# Mutations in a minibinder designed against a Mitsuokella acetyltransferase

Target sequence (acetyltransferase from Mitsuokella, possibly a single domain): MMQLAIYGAGSLGKNLYDVALRVNERDHRWTDIFFIDDIRQEHQFYQSQVHRLSEVQQMQEPVEAVVANGTPKDRKKMAEVLQQAGIALTNLIDPSAIIAPSAMFTGGGISILSYATVSSDAVVGENTLIQPYVHISHDVHVGANSVFSANVALGGKLQIGEECYFGLGAVIREELTIGARAIIGMGAVVLHDVDCDSIMVGNPARVLRKNETGEVFHR

Starting binder sequence (66 residues): MELTNRELARRMRDLYGLAPEFEREIYRELLEDYADGEPMSEDDAAIVRQFLATLERNRDFIERYS

Predicted complex (target, then binder):
């Protein structure tokens, strides 16, 4: 009787919808899979309905949700909106992902897309997005609301704070600390600890600037 | 043949829009310091070269998951 709401009717929303279909084919978790979007006027998106948040709150059948946004700060805000609306976050893990038995997930809202790996004793925080082909190595700890773009490779024993963003194809050396709200640019090769609020780019990665607003990019 | 430091700003302007919207501002801000044909500093050129190489090798993922 459970329904899945995908909060965000955009490109990532389509991708999460496809993961949900694969999960549902295997596990039969949901009687319906639909989108939440309060901005769009259209009632349809991709292969399903679009509902406003207020409509979902009035539904008789139980609803759980995932967040379809690729920005750590926005993911955090959207997760808070869902929780305040009484809609629980759930984990959405593509059947092709390889998850070690000892890996731990600290809450709901974790999305793990195709061919990602989460290795032994890794800990993944609530509402973290792990895009395709991401490798989370052994003993890596990731804080909440973080985003790993496709093809990111993490070395072992990393300590990664909340609300971090890793751009496509970034590579991070083992045994580093990555401070909260750090932004690792596309293709960056990180060889040293990263302070909170830093923007790191290049190979080897260097601090480009501090992300002092808490907003990664606007304008 | 690898692009010269004079060619990078124009090439990056042509292609940085293929990055996820979230990352585009980083590169737009960097590019504001350079006119087309103006040689990029070695430090900035290295950043742009790494981005362009990464983009080329991973274009399919960018289009699907950005």

The target site consists mostly of loops, bordered by strands carrying I199, V201, R206, L208 and R209. Helix 2 of the starting binder lies against target T71, Y165, F217 and their neighbours. Helix 3 runs from target V201 past M186 and L168 to P132 and Y133. Every structure and binding outcome described here is computed, and none is measured. Mutations always refer to the binder, and each variant is built on and compared with the current lead, initially the starting design.

## Q50→N

Q50→N gives a better predicted binder. Both residues at this helix 3 position hydrogen-bond to the backbone of target G187 and rest against G202 and N203. The contacts alone do not explain the gain, though the shorter amide may make the same bond with less flexibility to lose. This variant becomes the current lead.

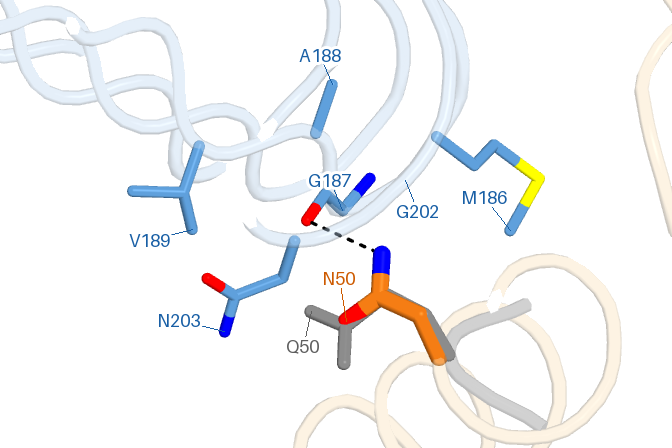
Q50→N beside target G187, G202 and N203, with the old side chain in gray, the new one in orange and target residues in blue. Throughout, dashed lines are the polar contacts of just the one model drawn; the text goes by what most predictions agree on, which may be fewer bonds.

## D43→E + I47→E

With D43→E + I47→E, computed binding goes down sharply, and the binder can no longer be placed reliably. In helix 3 of the lead, D43 only grazes target R206, while I47 covers target V201. Putting a carboxylate against that valine is a plausible cause, but neither mutation is tested alone. Both are dropped.

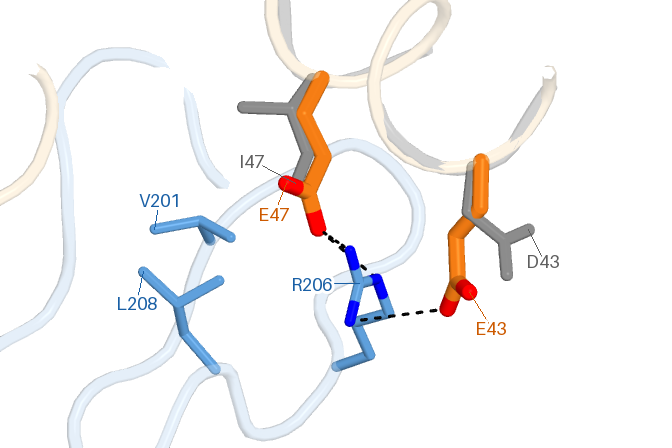
D43→E and I47→E near target V201, R206 and L208.

## N58→I

N58→I is expected to hurt binding. Isoleucine keeps this helix 3 position in contact with target L168 but cannot form the asparagine's hydrogen bond to N151. Elsewhere, binder P20 gains contact with target L168 and binder I26 loses target F217. The result suggests that a purely nonpolar side chain suits this partly polar spot less well. N58 stays.

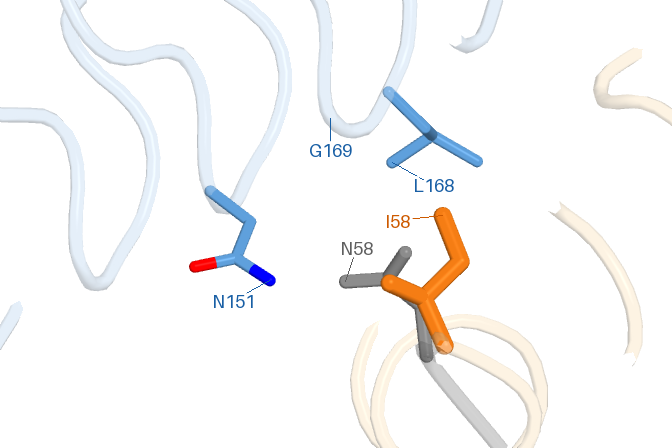
N58→I with target N151, L168 and G169.

## P20→R + E21→R

The P20→R + E21→R variant is predicted to bind more weakly. P20, in the loop before helix 2, brushes target Y165 and M186, whereas R20 brushes Q131. Position 21 has no stable target contact in either form. Binder I26 trades target F217 for I183, and binder F61 picks up target P132. The arginines add little to the interface, and losing proline may loosen the loop. Neither is kept.

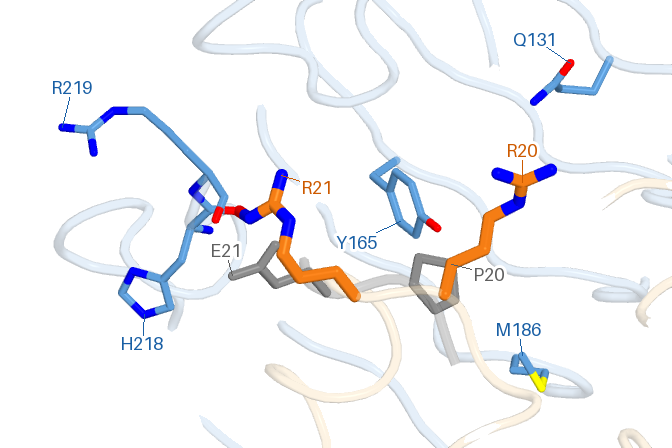
P20→R and E21→R near target Q131, Y165 and M186.

## A19→K + T54→I + L55→V + Y65→L

A19→K + T54→I + L55→V + Y65→L yields a far poorer predicted binder, with no dependable bound structure. In the lead, loop residue A19 skims target M186, helix 3 residues T54 and L55 press against it, and Y65 lies on target Q131 and P132. Reshaping several neighbours of M186 at once may spoil the fit, although no single mutation can be blamed. The lead is unchanged.

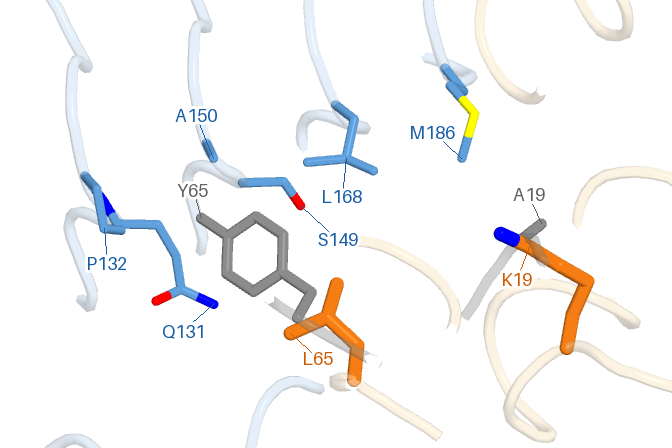
A19→K and Y65→L with target Q131, P132 and M186.

## F51→R + Y65→I

F51→R + Y65→I is expected to hurt binding severely and leaves the binder's position uncertain. Helix 3 loses the ring that contacts target M186 and the ring that lies on target Q131 and P132. A charged arginine is probably a poor partner for methionine, and isoleucine offers less flat surface than tyrosine. Both aromatic residues are retained.

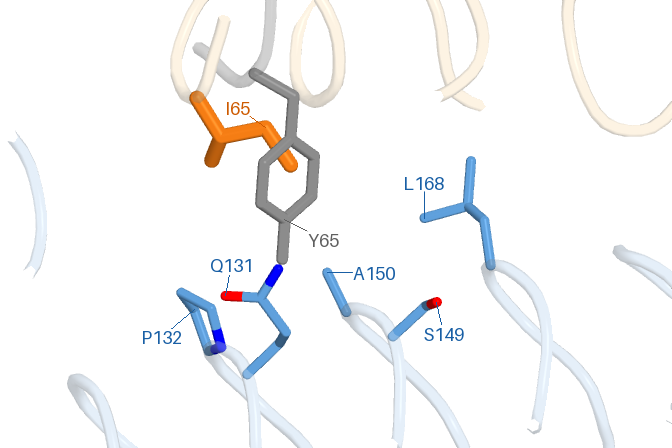
Y65→I beside target Q131, P132 and A150.

## N50→E

Computed binding falls steeply with N50→E, and no convincing complex emerges. N50 hydrogen-bonds to the backbone of target G187, close against G202 and N203. Glutamate resembles the original glutamine in size, but it is charged and cannot donate a side-chain hydrogen bond. This pocket therefore appears to need a neutral amide, and N50 remains.

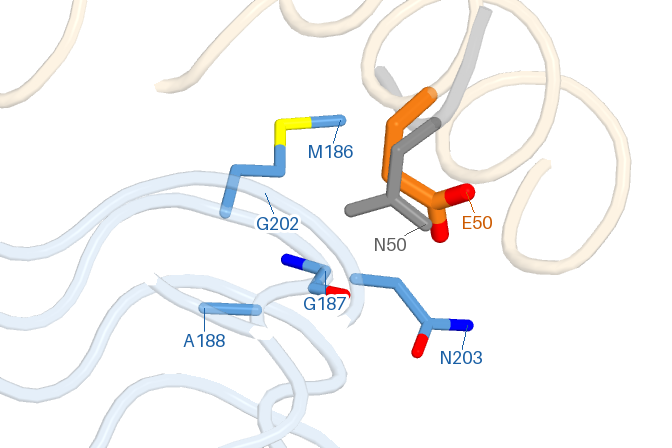
N50→E with target G187, G202 and N203.

## I26→L + N58→D

I26→L + N58→D makes a poorer predicted binder. In helix 2, L26 keeps target I199 but contacts L208 in place of F217. D58 still touches target L168 but loses the hydrogen bond to N151, as I58 did. Either loss could matter, and a new contact between binder D43 and target R206 does not appear to compensate. The pair is set aside.

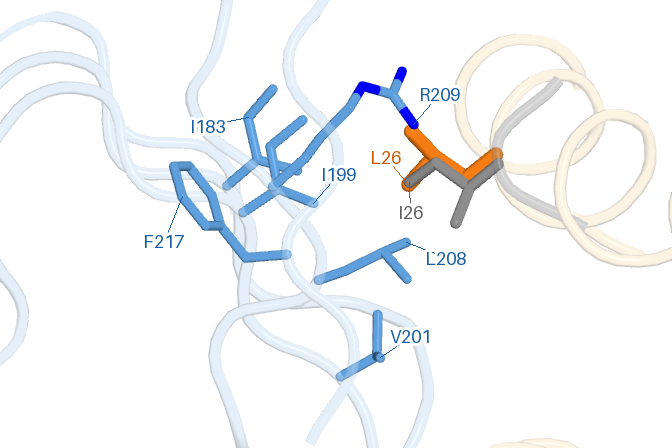
I26→L among target I199, L208 and F217.

## N58→H + F61→L

The N58→H + F61→L variant is predicted to bind more tightly. Histidine preserves both the hydrogen bond to target N151 and the contact with L168, plausibly because its ring combines polar atoms with a flat face. One turn along helix 3, L61 keeps target Y133 and N151 but gives up A150. The gain cannot be assigned to either mutation, and both enter the current lead.

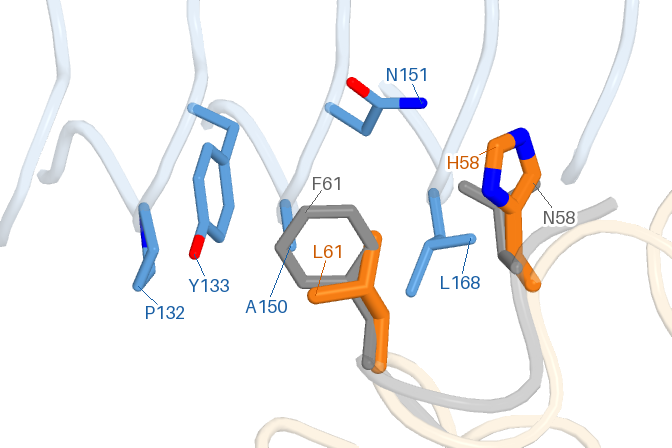
N58→H and F61→L with target Y133, A150, N151 and L168.

## F22→L + E29→P

Computed binding goes up with F22→L + E29→P, both in helix 2. L22 keeps target T71 and Y165 and exchanges I183 and V216 for F217. P29 replaces a salt bridge to target R209 with simple packing against it. Binder I26 gains contact with target I183 and a backbone hydrogen bond to R209, while binder Y27 reaches target V201. These additions suggest that the helix settles differently, perhaps helped by the smaller leucine or a proline-induced bend. Both mutations are carried forward.

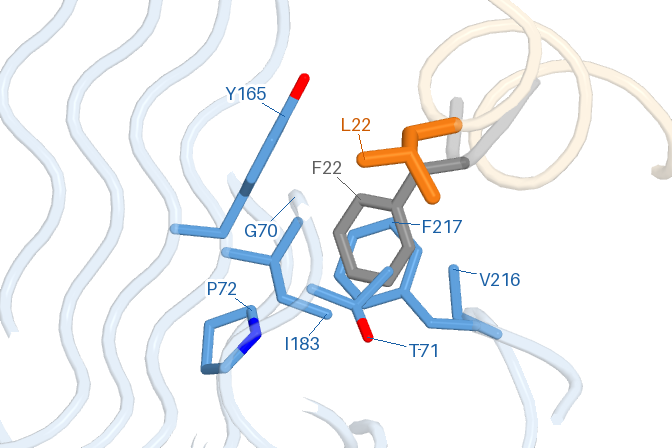
F22→L near target T71, Y165, I183, V216 and F217.

## L18→A + I47→V

L18→A + I47→V leaves predicted binding about the same. Position 18, in helix 1, has no lasting target contact before or after. V47 covers target V201 as isoleucine does, and binder I26 adds contact with target Y165. A smaller nonpolar residue seems sufficient at 47, but the current lead stays as it is.

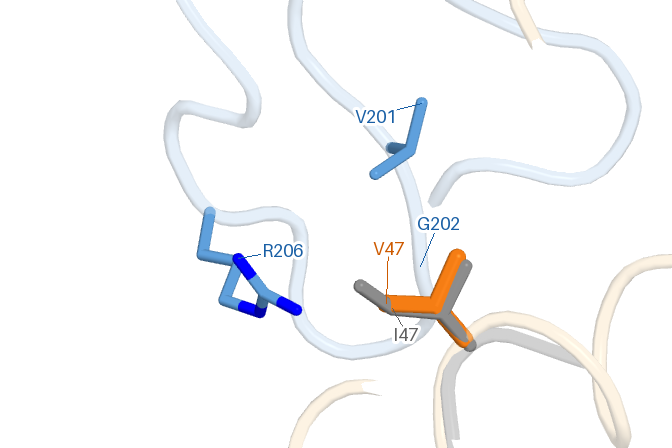
I47→V beside target V201, G202 and R206.

## N50→Q + L55→A

N50→Q + L55→A is predicted to bind much more weakly. Q50 keeps the hydrogen bond to the target G187 backbone and adds contact with N203, but A55 hardly reaches target M186. Binder I26 loses target F217, while binder I62 meets target M186, and binder R64 and Y65 meet target N15. Returning to glutamine probably costs something, and thinner cover on M186 may add to that. Both mutations are discarded.

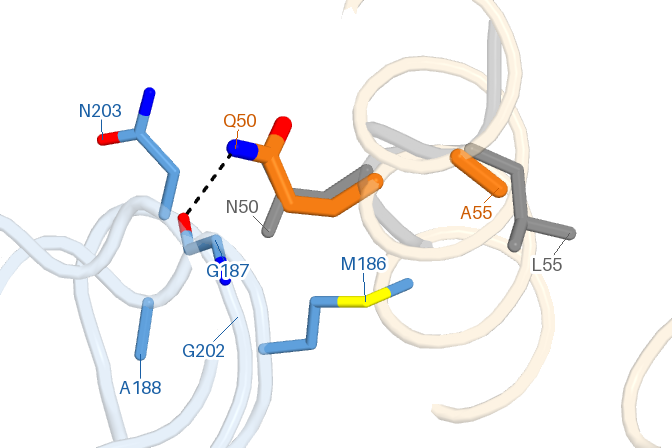
N50→Q and L55→A with target M186, G187, G202 and N203.

## Y27→L + H58→W

Y27→L + H58→W lowers computed binding. In helix 2, L27 loses the tyrosine's contact with target V201. H58, which in the current lead packs against target L168 without its earlier hydrogen bond, gives way to a tryptophan touching both L168 and N151. Binder L22 loses target T71, and binder I26 loses target F217. Helix 2 thus seems less well seated, whether through the shorter leucine or the bulkier tryptophan. Y27 and H58 are kept.

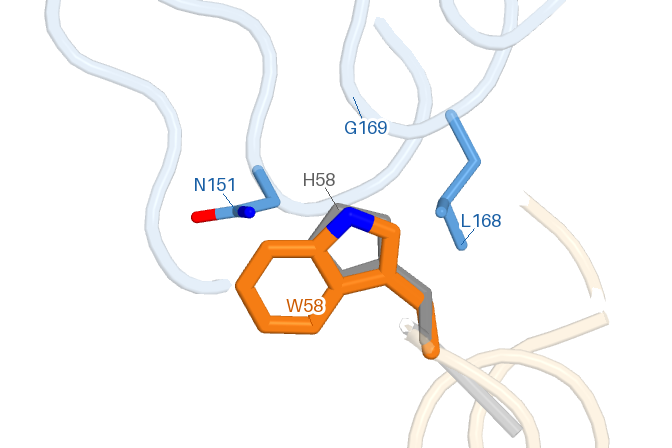
H58→W with target N151, L168 and G169.

## M12→F + I47→V + T54→A + L55→I

M12→F + I47→V + T54→A + L55→I is expected to help binding. Position 12, in helix 1, stays out of steady contact with the target, and V47 still covers target V201. A54 and I55 both touch target M186, although A54 gives up the threonine's contact with G187.

Binder P20 now packs against target M186, binder I26 reaches target Y165, and binder D43 forms a backbone hydrogen bond with target R206. Binder E23 and Y65 lose target G185 and A150, respectively. The small alanine may let helix 3 sit more snugly, but its contribution is not isolated. All four mutations pass into the current lead.

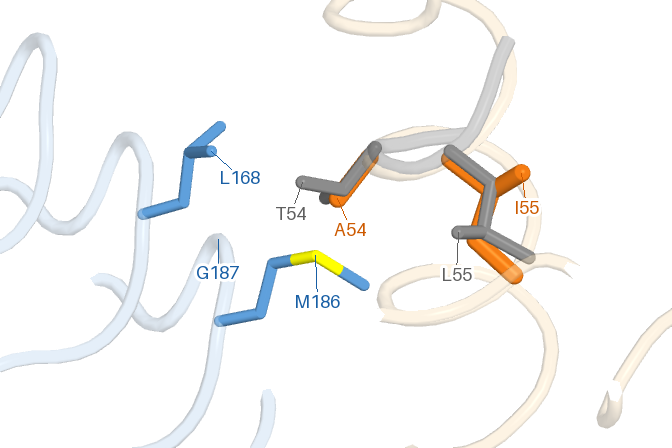
T54→A and L55→I beside target L168, M186 and G187.

## A54→L

A54→L produces a much poorer predicted binder. Leucine touches more of the target, adding L168 and G187 to M186, and binder Y65 gains contacts with target Q131 and A150. However, binder D43 loses its backbone hydrogen bond with target R206, N50 loses target G202, and H58 loses target G169. These changes along helix 3 suggest that leucine is too large and displaces it. A54 stays.

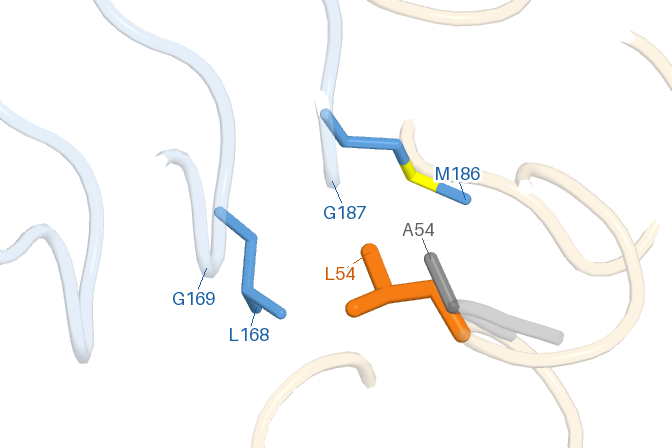
A54→L against target L168, M186 and G187.

## A19→Y + E25→F + P29→D + D44→W

With A19→Y + E25→F + P29→D + D44→W, computed binding drops heavily and no trustworthy arrangement is found. In the lead, A19 grazes target M186, E25 lies against target F217, P29 rests on target R209, and D44 in helix 3 forms a salt bridge with target R206. Tryptophan cannot form that bridge, and the added aromatic bulk may crowd the interface, but the causes cannot be separated. None of these mutations is adopted.

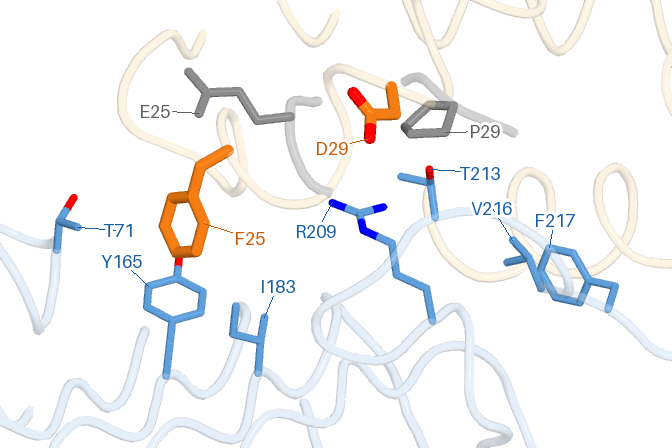
E25→F and P29→D near target R209, V216 and F217.

## The best design

The best design carries M12→F + F22→L + E29→P + I47→V + Q50→N + T54→A + L55→I + N58→H + F61→L. It is a far better predicted binder than the starting design, and its interface is modelled with confidence.

Final binder sequence: MELTNRELARRFRDLYGLAPELEREIYRPLLEDYADGEPMSEDDAAVVRNFLAAIERHRDLIERYS

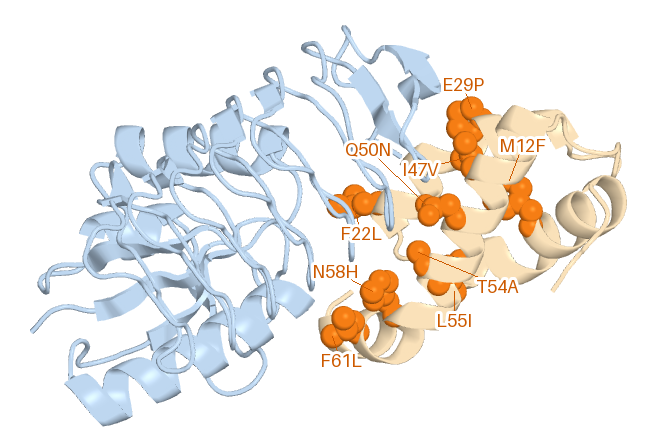
The whole final complex, with the target in pale blue, the binder in pale orange and side chains that differ from the start as orange spheres.

## What the predictions favor at this site

The predictions favor close, largely nonpolar cover of target M186, supplied by binder P20, F51, A54 and I55, with E23 hydrogen-bonding to its backbone and to target Y165. Position 54 does best when small, while 55 appears to need more reach than alanine. Position 50 prefers a short neutral amide directed at the target G187 backbone. Position 58 suits a polar residue of moderate size, such as histidine, beside target L168.

In helix 2, L22 and I26 provide aliphatic packing against target Y165 and F217, and P29 rests on target R209. Target V201 is covered by binder Y27 and a small branched nonpolar residue at 47. At the ends of the helix 3 interface, D43 and D44 engage target R206, while L61 and Y65 lie on target Y133 and P132.

The clearest mutations to avoid, each tested alone, are glutamate at 50, leucine at 54 and isoleucine at 58. Charges at 47 or 51, alanine at 55 and aliphatic replacements for Y27 or Y65 are also disfavored, though only on the evidence of combined mutations.